Substitutions in a nanobody against a Corynebacterium killer protein

The target is the plasmid maintenance system killer protein from Corynebacterium.

Target sequence, numbered sequentially along the chain: MTRAYRRKIQILAAARDEQDLRRVKSLHLERLQGNRSGTSSIRITKQFRLVIRFETGEDGRIAVVIELVDYH

Starting nanobody, numbered the same way: QVQLQESGGGLVQPGGSLRLSCAASGDISSFMVMGWYRQSPGKQRELVATIFDTGFTNHVYSVKGRFTISRENAKNAWYLQMNSLKPEDTGVYYCHAFSFSGEKSWGQGTQVTVSS

In silico complex, binder last:
């Protein structure tokens, strides 16, 4: 049950851009609109999504989690 | 429902350090995600840092390199080490957890004030 969620977290930790996440269909990546423009969401479990943004750091681009969202 | 209690807030000068603690009333190995949020005056609550049960940590860019989230499963607690504090870090800090069962828990908040 939790093995899929943990695999998704590993994918997130290694991602260098949005396309790395978009290639993984089970993440259901969606770009967000409105006041959340410039961010995307990914599904970690049926109930739980992360809002993320890619930022440029010293080691290149990394995914930064900016919000934890419950989707009953 | 597991109860969460923050401690370690206070008044500190710019450049100073604080260590926040979140104590859980139950076994934190049941948590999928543990984290810290903050709310500055006149603003909405925002995520500051997250630690997943896998050990992966994530910090928002404004605190990266200055704040570090960590956990101690044996003590049923997680922490936010806050270094190089700035006036912009002022706010109420809340710990938060999301369990594998889908339940969410929030602490009551601890005030952090960074002022000269």
């Amino acid at each position: 049950m939790t093995r899929a969620y943990r695999r998704k977290i590993q994918i997130l930790a290694a991602a260098r851009d949005e396309q790395d996440l978009r290639r993984v269909k089970s993440l259901h990546l969606e770009r967000l609109q409105g006041n959340r423009s410039g961010t995307s969401s990914i599904r970690i479990t049926k109930q739980f999504r992360l809002v993320i943004r890619f930022e440029t750091g010293e080691d290149g681009r990394i995914a930064v989690v900016i919000e934890l969202v419950d989707y009953h | 429902q597991v109860q969460l209690q923050e401690s370690g807030g206070g008044l500190v000068q710019p450049g100073g350090s604080l260590r926040l603690s979140c104590a859980a009333s139950g076994d934190i190995s049941s948590f999928m995600v543990m984290g810290w949020y903050r709310q500055s005056p006149g603003k909405q609550r925002e995520l500051v840092a997250t630690i997943f049960d896998t050990g992966f940590t994530n910090h928002v860019y404004s605190v990266k390199g200055r704040f570090t989230i960590s956990r101690e499963n044996a003590k049923n607690a997680w922490y936010l080490q806050m270094n190089s504090l700035k006036p912009e870090d002022t706010g109420v800090y809340y710990c938060h957890a999301f369990s594998f069962s889908g339940e969410k828990s929030w602490g009551q908040g601890t005030q952090v004030t960074v002022s000269s």

The structures here are computed, and every effect on binding is a presumably reasonable guess from a structure prediction model, not a measured result.

1. If you can, please tell me: with the Asp53Lys variant, does the binder become less sticky toward the target? Yes, it is predicted to be less sticky, so the starting design remains the working design. Asp53 sits in CDR2, where it hydrogen-bonds to the target's Tyr5 and forms a salt bridge with the target's Arg6. Lys53 makes no steady contact with the target at all. A likely reason is charge: the substitution puts a positive side chain where a positive arginine is waiting. Some packing by the binder's Val33 and Leu47 is lost as well.

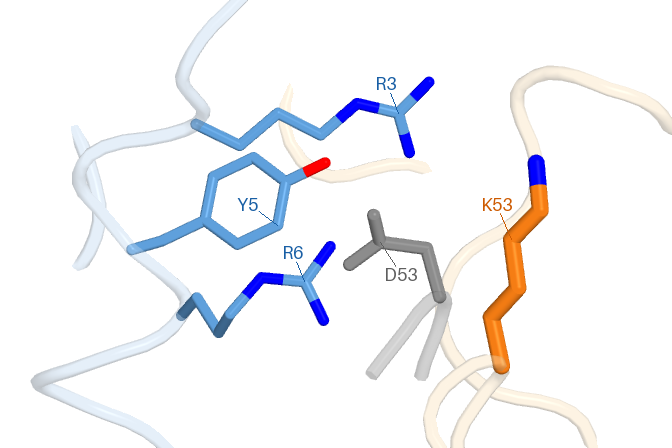
Asp53Lys in CDR2, with the old side chain in gray, the new one in orange, and the target's Arg3, Tyr5 and Arg6 in blue. In every panel, a dashed line is a polar contact in that particular model; the text counts only contacts that most of the models share.

2. I wonder if you could help me understand the effect of Thr54Gly on how well the binder recognises the target. Recognition is predicted to suffer, and the working design is unchanged. Thr54, the next residue along CDR2, packs against Arg6 and Ile9 on a target helix. Glycine has no side chain to offer, and both contacts vanish. Nearby, the binder's Phe56 also loses its contact with the target's Leu12. The simplest inference is that the small threonine side chain fills a space that glycine leaves empty.

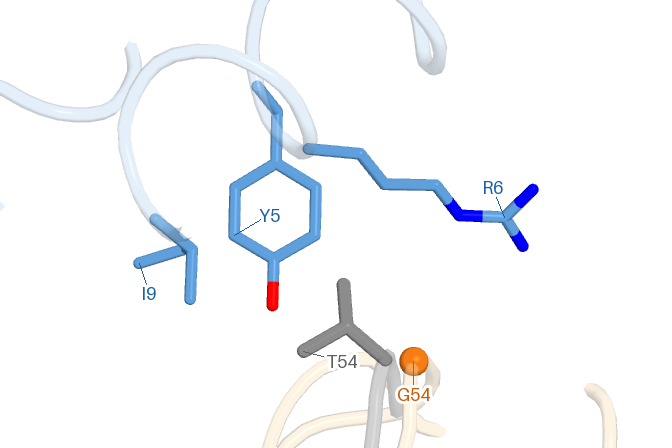
Thr54Gly in CDR2, beside the target's Tyr5, Arg6 and Ile9.

3. Does His59Val weaken the interaction between the binder and the target? No, the interaction is predicted to be essentially unaffected, and the working design stays as it is. His59 lies at the end of CDR2 and makes only marginal contact with the target's Val64. Val59 does little more, grazing Val64 and Val65. Other contacts do drop out of the model: Asn58 loses its hydrogen bond to the backbone of Ala63, and Lys64 and Lys104 lose their packing on Ile62 and Asp70. Since the prediction hardly moves, those contacts may matter less than they appear to.

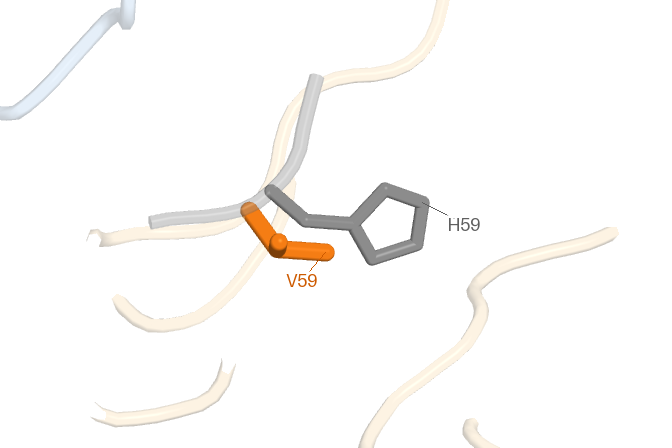
His59Val in CDR2, where no target residue is close enough to be drawn.

4. If you can, please tell me: with the Asn58Ser variant, does the binder become less sticky toward the target? No, it is predicted to become stickier, and Ser58 is carried forward in the working design. In CDR2, the side chain of Asn58 hydrogen-bonds to the target's backbone at both Ala63 and Val65, on an edge strand of the site. Ser58 keeps only the bond at Val65. Meanwhile the binder's Phe52 gains packing on Val65, while Val33 and Lys64 each lose a contact. Perhaps the smaller polar side chain fits more comfortably here, with one hydrogen bond being enough.

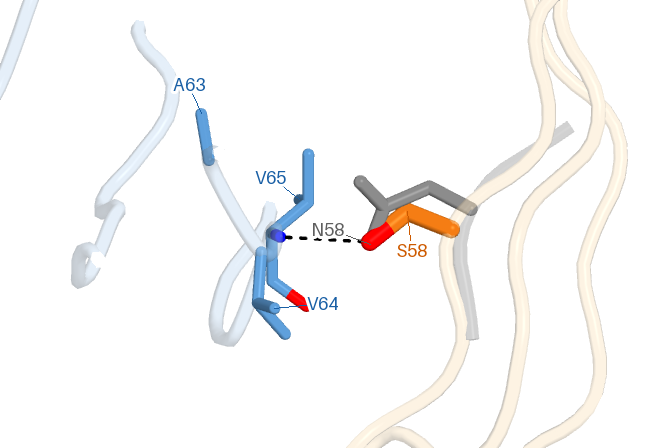
Asn58Ser in CDR2, beside the target's Ala63, Val64 and Val65.

5. I wonder if you could help me understand the effect of Val33Leu on how well the binder recognises the target. Recognition is expected to suffer, so Val33 stays in the working design. This CDR1 residue packs on the target's Phe48. Leu33 packs on Leu68 instead, exchanging one greasy neighbour for another. Both side chains are hydrophobic, and leucine is only slightly larger, so the contacts do not really explain the loss. A poorer fit for the extra bulk is possible, but no more than that.

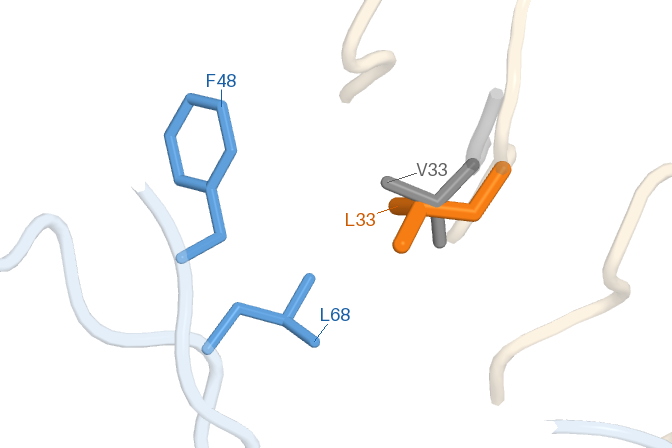
Val33Leu in CDR1, beside the target's Phe48 and Leu68.

6. Does Gly102Gln weaken the interaction between the binder and the target? No, the modelled interaction is essentially unaffected, and Gly102 is kept. Here we are in CDR3, where Gly102 lies at the margin of contact with the target's Gln47, a loop residue. Gln102 does pack on Gln47, so the variant gains a contact without gaining predicted affinity. One reading is that a flexible polar side chain laid against another brings little net benefit. Counting contacts is not the same as predicting binding.

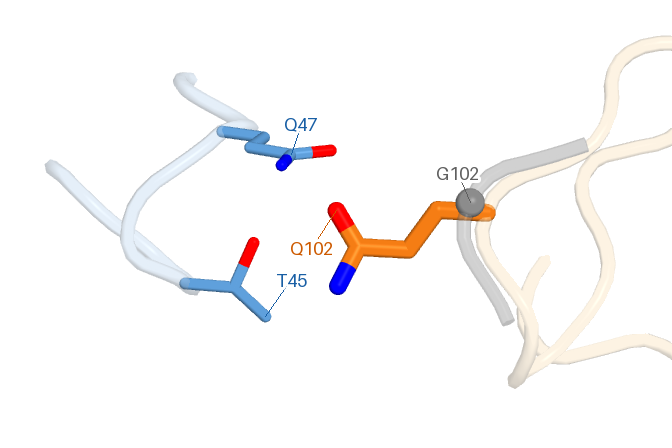
Gly102Gln in CDR3, beside the target's Thr45 and Gln47.

7. If you can, please tell me: with the Thr54Ser variant, does the binder become less sticky toward the target? Yes, less sticky by prediction, and Thr54 remains in the working design. We are back at the CDR2 position that packs on the target's Arg6 and Ile9. Serine keeps threonine's hydroxyl but lacks its methyl group, and Ser54 makes only slight contact with Ile9 and none with Arg6. That points to the methyl group as the useful part of threonine here, an inference that also fits the glycine variant.

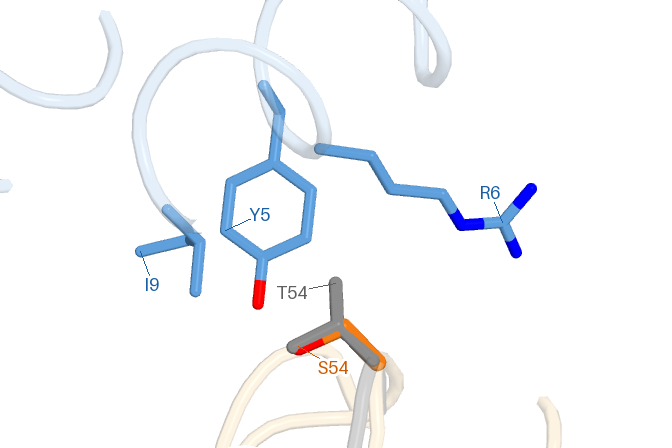
Thr54Ser in CDR2, beside the target's Tyr5, Arg6 and Ile9.

8. I wonder if you could help me understand the effect of Phe98Val on how well the binder recognises the target. Recognition is predicted to improve, and Val98 joins Ser58 in the working design. Phe98, in CDR3, packs on the target's Phe48 and on the acidic Asp70. Val98 keeps Phe48 and exchanges Asp70 for the hydrophobic Leu68. Around it, Lys104 gains packing on Phe48, while Val33 loses its own contact there. A plausible reason is that a compact greasy side chain suits this spot better than a large ring resting partly on a charged residue.

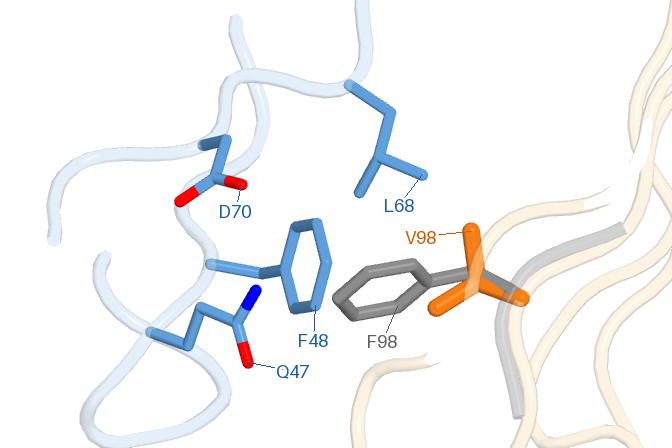
Phe98Val in CDR3, beside the target's Gln47, Phe48, Leu68 and Asp70.

9. Does Ser58Gly weaken the interaction between the binder and the target? Yes, it is predicted to weaken it greatly, so Ser58 stays. Its side chain hydrogen-bonds to the target's backbone at Val65 and packs on that residue. Gly58 has no side chain to make the bond, and only a faint contact with Val65 remains. The binder's Asp53 picks up a backbone hydrogen bond to Tyr5, but that does not rescue the prediction. Taken with the asparagine-to-serine variant, this suggests that the polar side chain can shrink here but should not disappear.

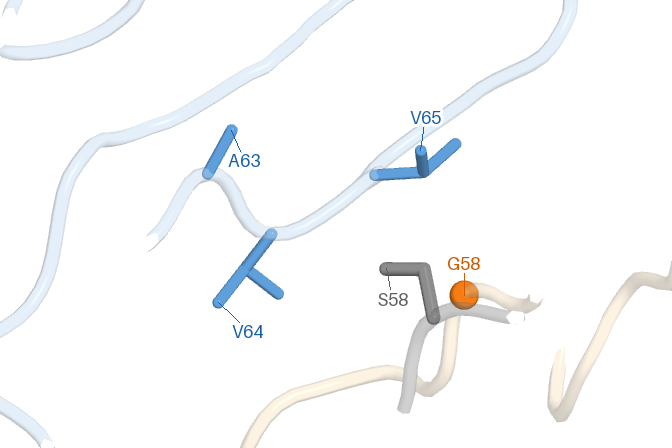
Ser58Gly in CDR2, beside the target's Ala63, Val64 and Val65.

10. If you can, please tell me: with the Ser101Asn variant, does the binder become less sticky toward the target? No, it is predicted to be equally sticky, and the working design keeps Ser101. This CDR3 residue lies near the target's Gln47 without making a firm contact. Asn101 is larger and still polar, yet its contact with Gln47 is just as marginal. With almost nothing changing at the interface, an unchanged prediction is what one would expect.

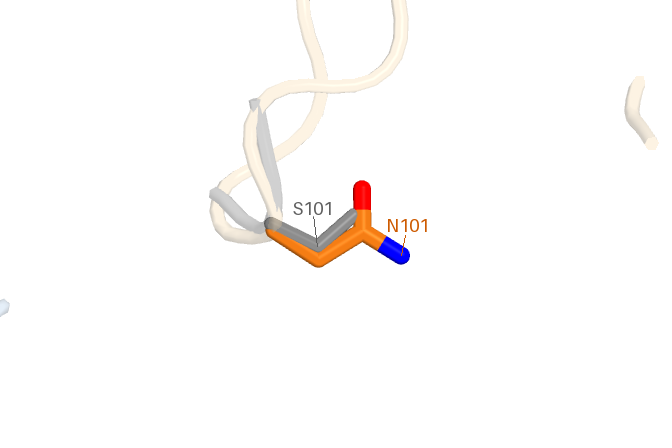
Ser101Asn in CDR3, where no target residue is close enough to be drawn.

11. I wonder if you could help me understand the effect of Phe52Tyr on how well the binder recognises the target. Recognition looks essentially the same in the model, and Phe52 is retained. In the working design this CDR2 ring packs on the target's Tyr5, Ile9, Leu50 and Val65. Tyr52 holds on to Ile9 and Leu50 but loses the other two, and the binder's Asp53 loses its hydrogen bond to Tyr5. Tyrosine is still a large aromatic residue, which may be why the prediction tolerates the losses.

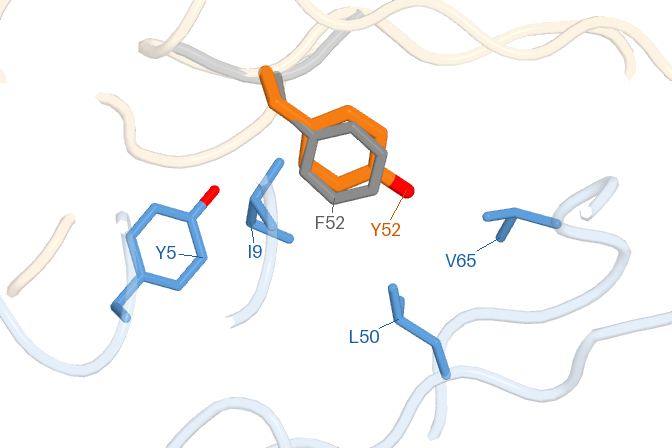
Phe52Tyr in CDR2, beside the target's Tyr5, Ile9, Leu50 and Val65.

12. Does Phe52Met weaken the interaction between the binder and the target? Yes, it is predicted to weaken it greatly, and Phe52 stays put. Met52 still packs on Tyr5, Ile9 and Leu50, losing only Val65. That is more than tyrosine keeps at the same position, so the list of contacts cannot explain the difference. What methionine lacks is an aromatic ring, and that is the likelier reason. Two neighbouring contacts also go: Asp53 packing on Arg6, and Lys64 hydrogen-bonding to the backbone of Thr56.

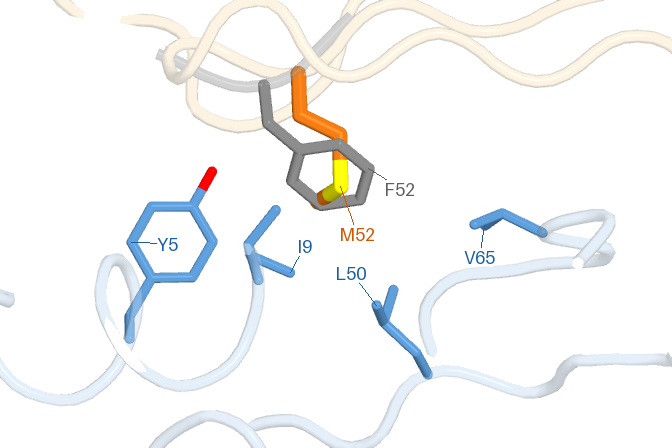
Phe52Met in CDR2, beside the target's Tyr5, Ile9, Leu50 and Val65.

13. If you can, please tell me: with the Lys104Gln variant, does the binder become less sticky toward the target? No, stickier, according to the prediction, and Gln104 enters the working design alongside Ser58 and Val98. Lys104, in CDR3, packs on the target's Phe48 and forms a salt bridge with Asp70. Gln104 keeps Phe48 and replaces the salt bridge with a hydrogen bond to Asp70. The binder's Gly102 also gains a backbone hydrogen bond to Gln47. It may be that a neutral polar partner is enough for Asp70, though the contacts do not show why it should be better.

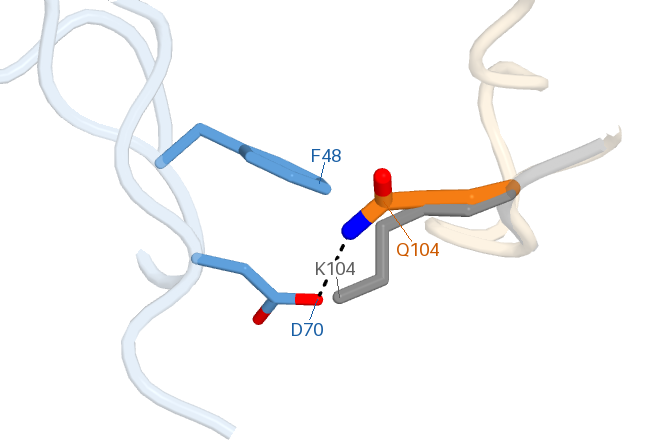
Lys104Gln in CDR3, beside the target's Phe48 and Asp70.

14. I wonder if you could help me understand the effect of Asp53Asn on how well the binder recognises the target. Recognition is predicted to be much the same, and Asp53 is kept. Asparagine is close to aspartate in size but carries no charge, so the salt bridge with the target's Arg6 is gone. Asn53 instead packs on Tyr5 and hydrogen-bonds to it through its backbone. The salt bridge therefore looks dispensable in the model, which suggests that the trouble with lysine here is more its positive charge than the missing bridge.

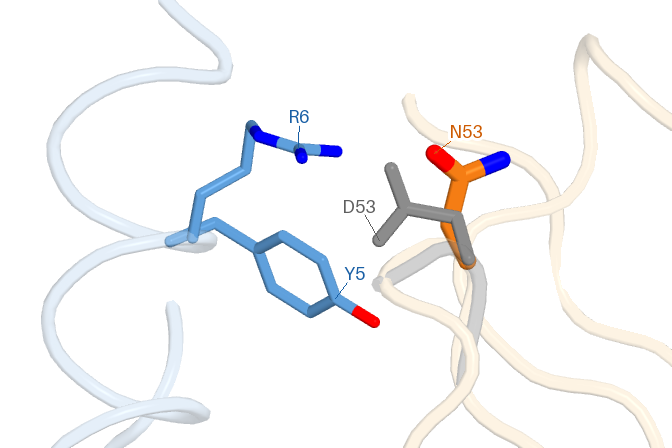
Asp53Asn in CDR2, beside the target's Tyr5 and Arg6.

15. Does Phe52Leu weaken the interaction between the binder and the target? Yes, it is expected to weaken it greatly, and Phe52 remains. Leu52 packs only on Ile9, losing Tyr5, Leu50 and Val65, and Asp53 no longer packs on Arg6. Leucine is hydrophobic but smaller than phenylalanine and not aromatic. With tyrosine tolerated and methionine not, the inference is that this pocket wants a ring, not merely something greasy.

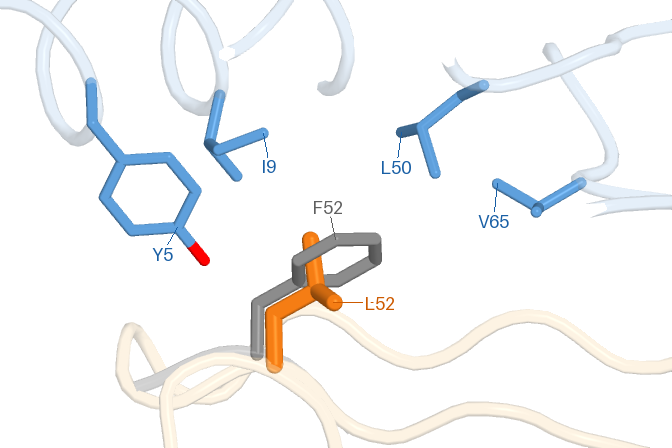
Phe52Leu in CDR2, beside the target's Tyr5, Ile9, Leu50 and Val65.

16. If you can, please tell me: with the Thr54Asp variant, does the binder become less sticky toward the target? Yes, much less sticky by prediction, and Thr54 stays. One might hope that a negative charge would attract the target's Arg6, yet Asp54 hardly meets it, and the packing on Ile9 is lost. The whole modelled pose also shifts, and Asp53 loses its hydrogen bond to Tyr5. A charged side chain is probably a poor substitute for a methyl group beside Ile9, though the shift makes any single cause uncertain.

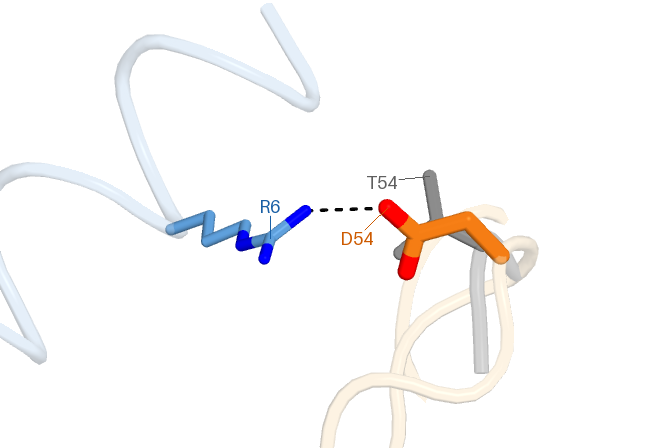
Thr54Asp in CDR2, with the old binder laid onto the new pose and the target's Arg6 drawn.

The best design overall is the one carrying Asn58Ser, Phe98Val and Lys104Gln, and it is predicted to bind far better than the starting nanobody.

Final nanobody sequence: QVQLQESGGGLVQPGGSLRLSCAASGDISSFMVMGWYRQSPGKQRELVATIFDTGFTSHVYSVKGRFTISRENAKNAWYLQMNSLKPEDTGVYYCHAVSFSGEQSWGQGTQVTVSS

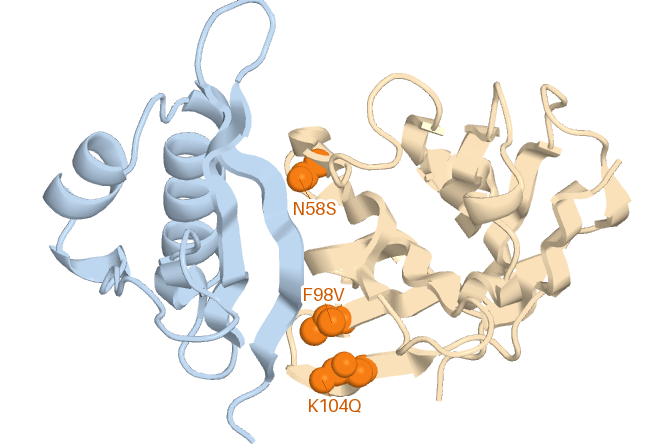
The whole final complex, with the target in pale blue, the binder in pale orange, and the side chains that differ from the start as orange spheres.

What, then, does this target want from a binder? The predictions favor a CDR2 that does most of the work. Position 52 needs a large aromatic side chain against the target's Tyr5, Ile9, Leu50 and Val65; flexible or branched aliphatic replacements are best avoided. Position 54 favors threonine, whose methyl group suits Ile9 and Arg6, over glycine, serine or aspartate. Position 58 wants a small polar side chain that can hydrogen-bond to the backbone of Val65, and not glycine. At position 53, aspartate and asparagine look interchangeable, while lysine, facing Arg6, is one to avoid.

In CDR3, the predictions favor a compact hydrophobic residue at position 98, against Phe48, and a neutral polar one at 104, within reach of Asp70. Positions 101 and 102 tolerate change without rewarding it, as does 59 in CDR2. In CDR1, valine at 33 is preferred to leucine, for reasons the contacts leave unclear.

Met32, Leu47, Phe56, Tyr61 and Phe100 also touch the target in the final model, but none of them has been varied, so their importance remains an open question.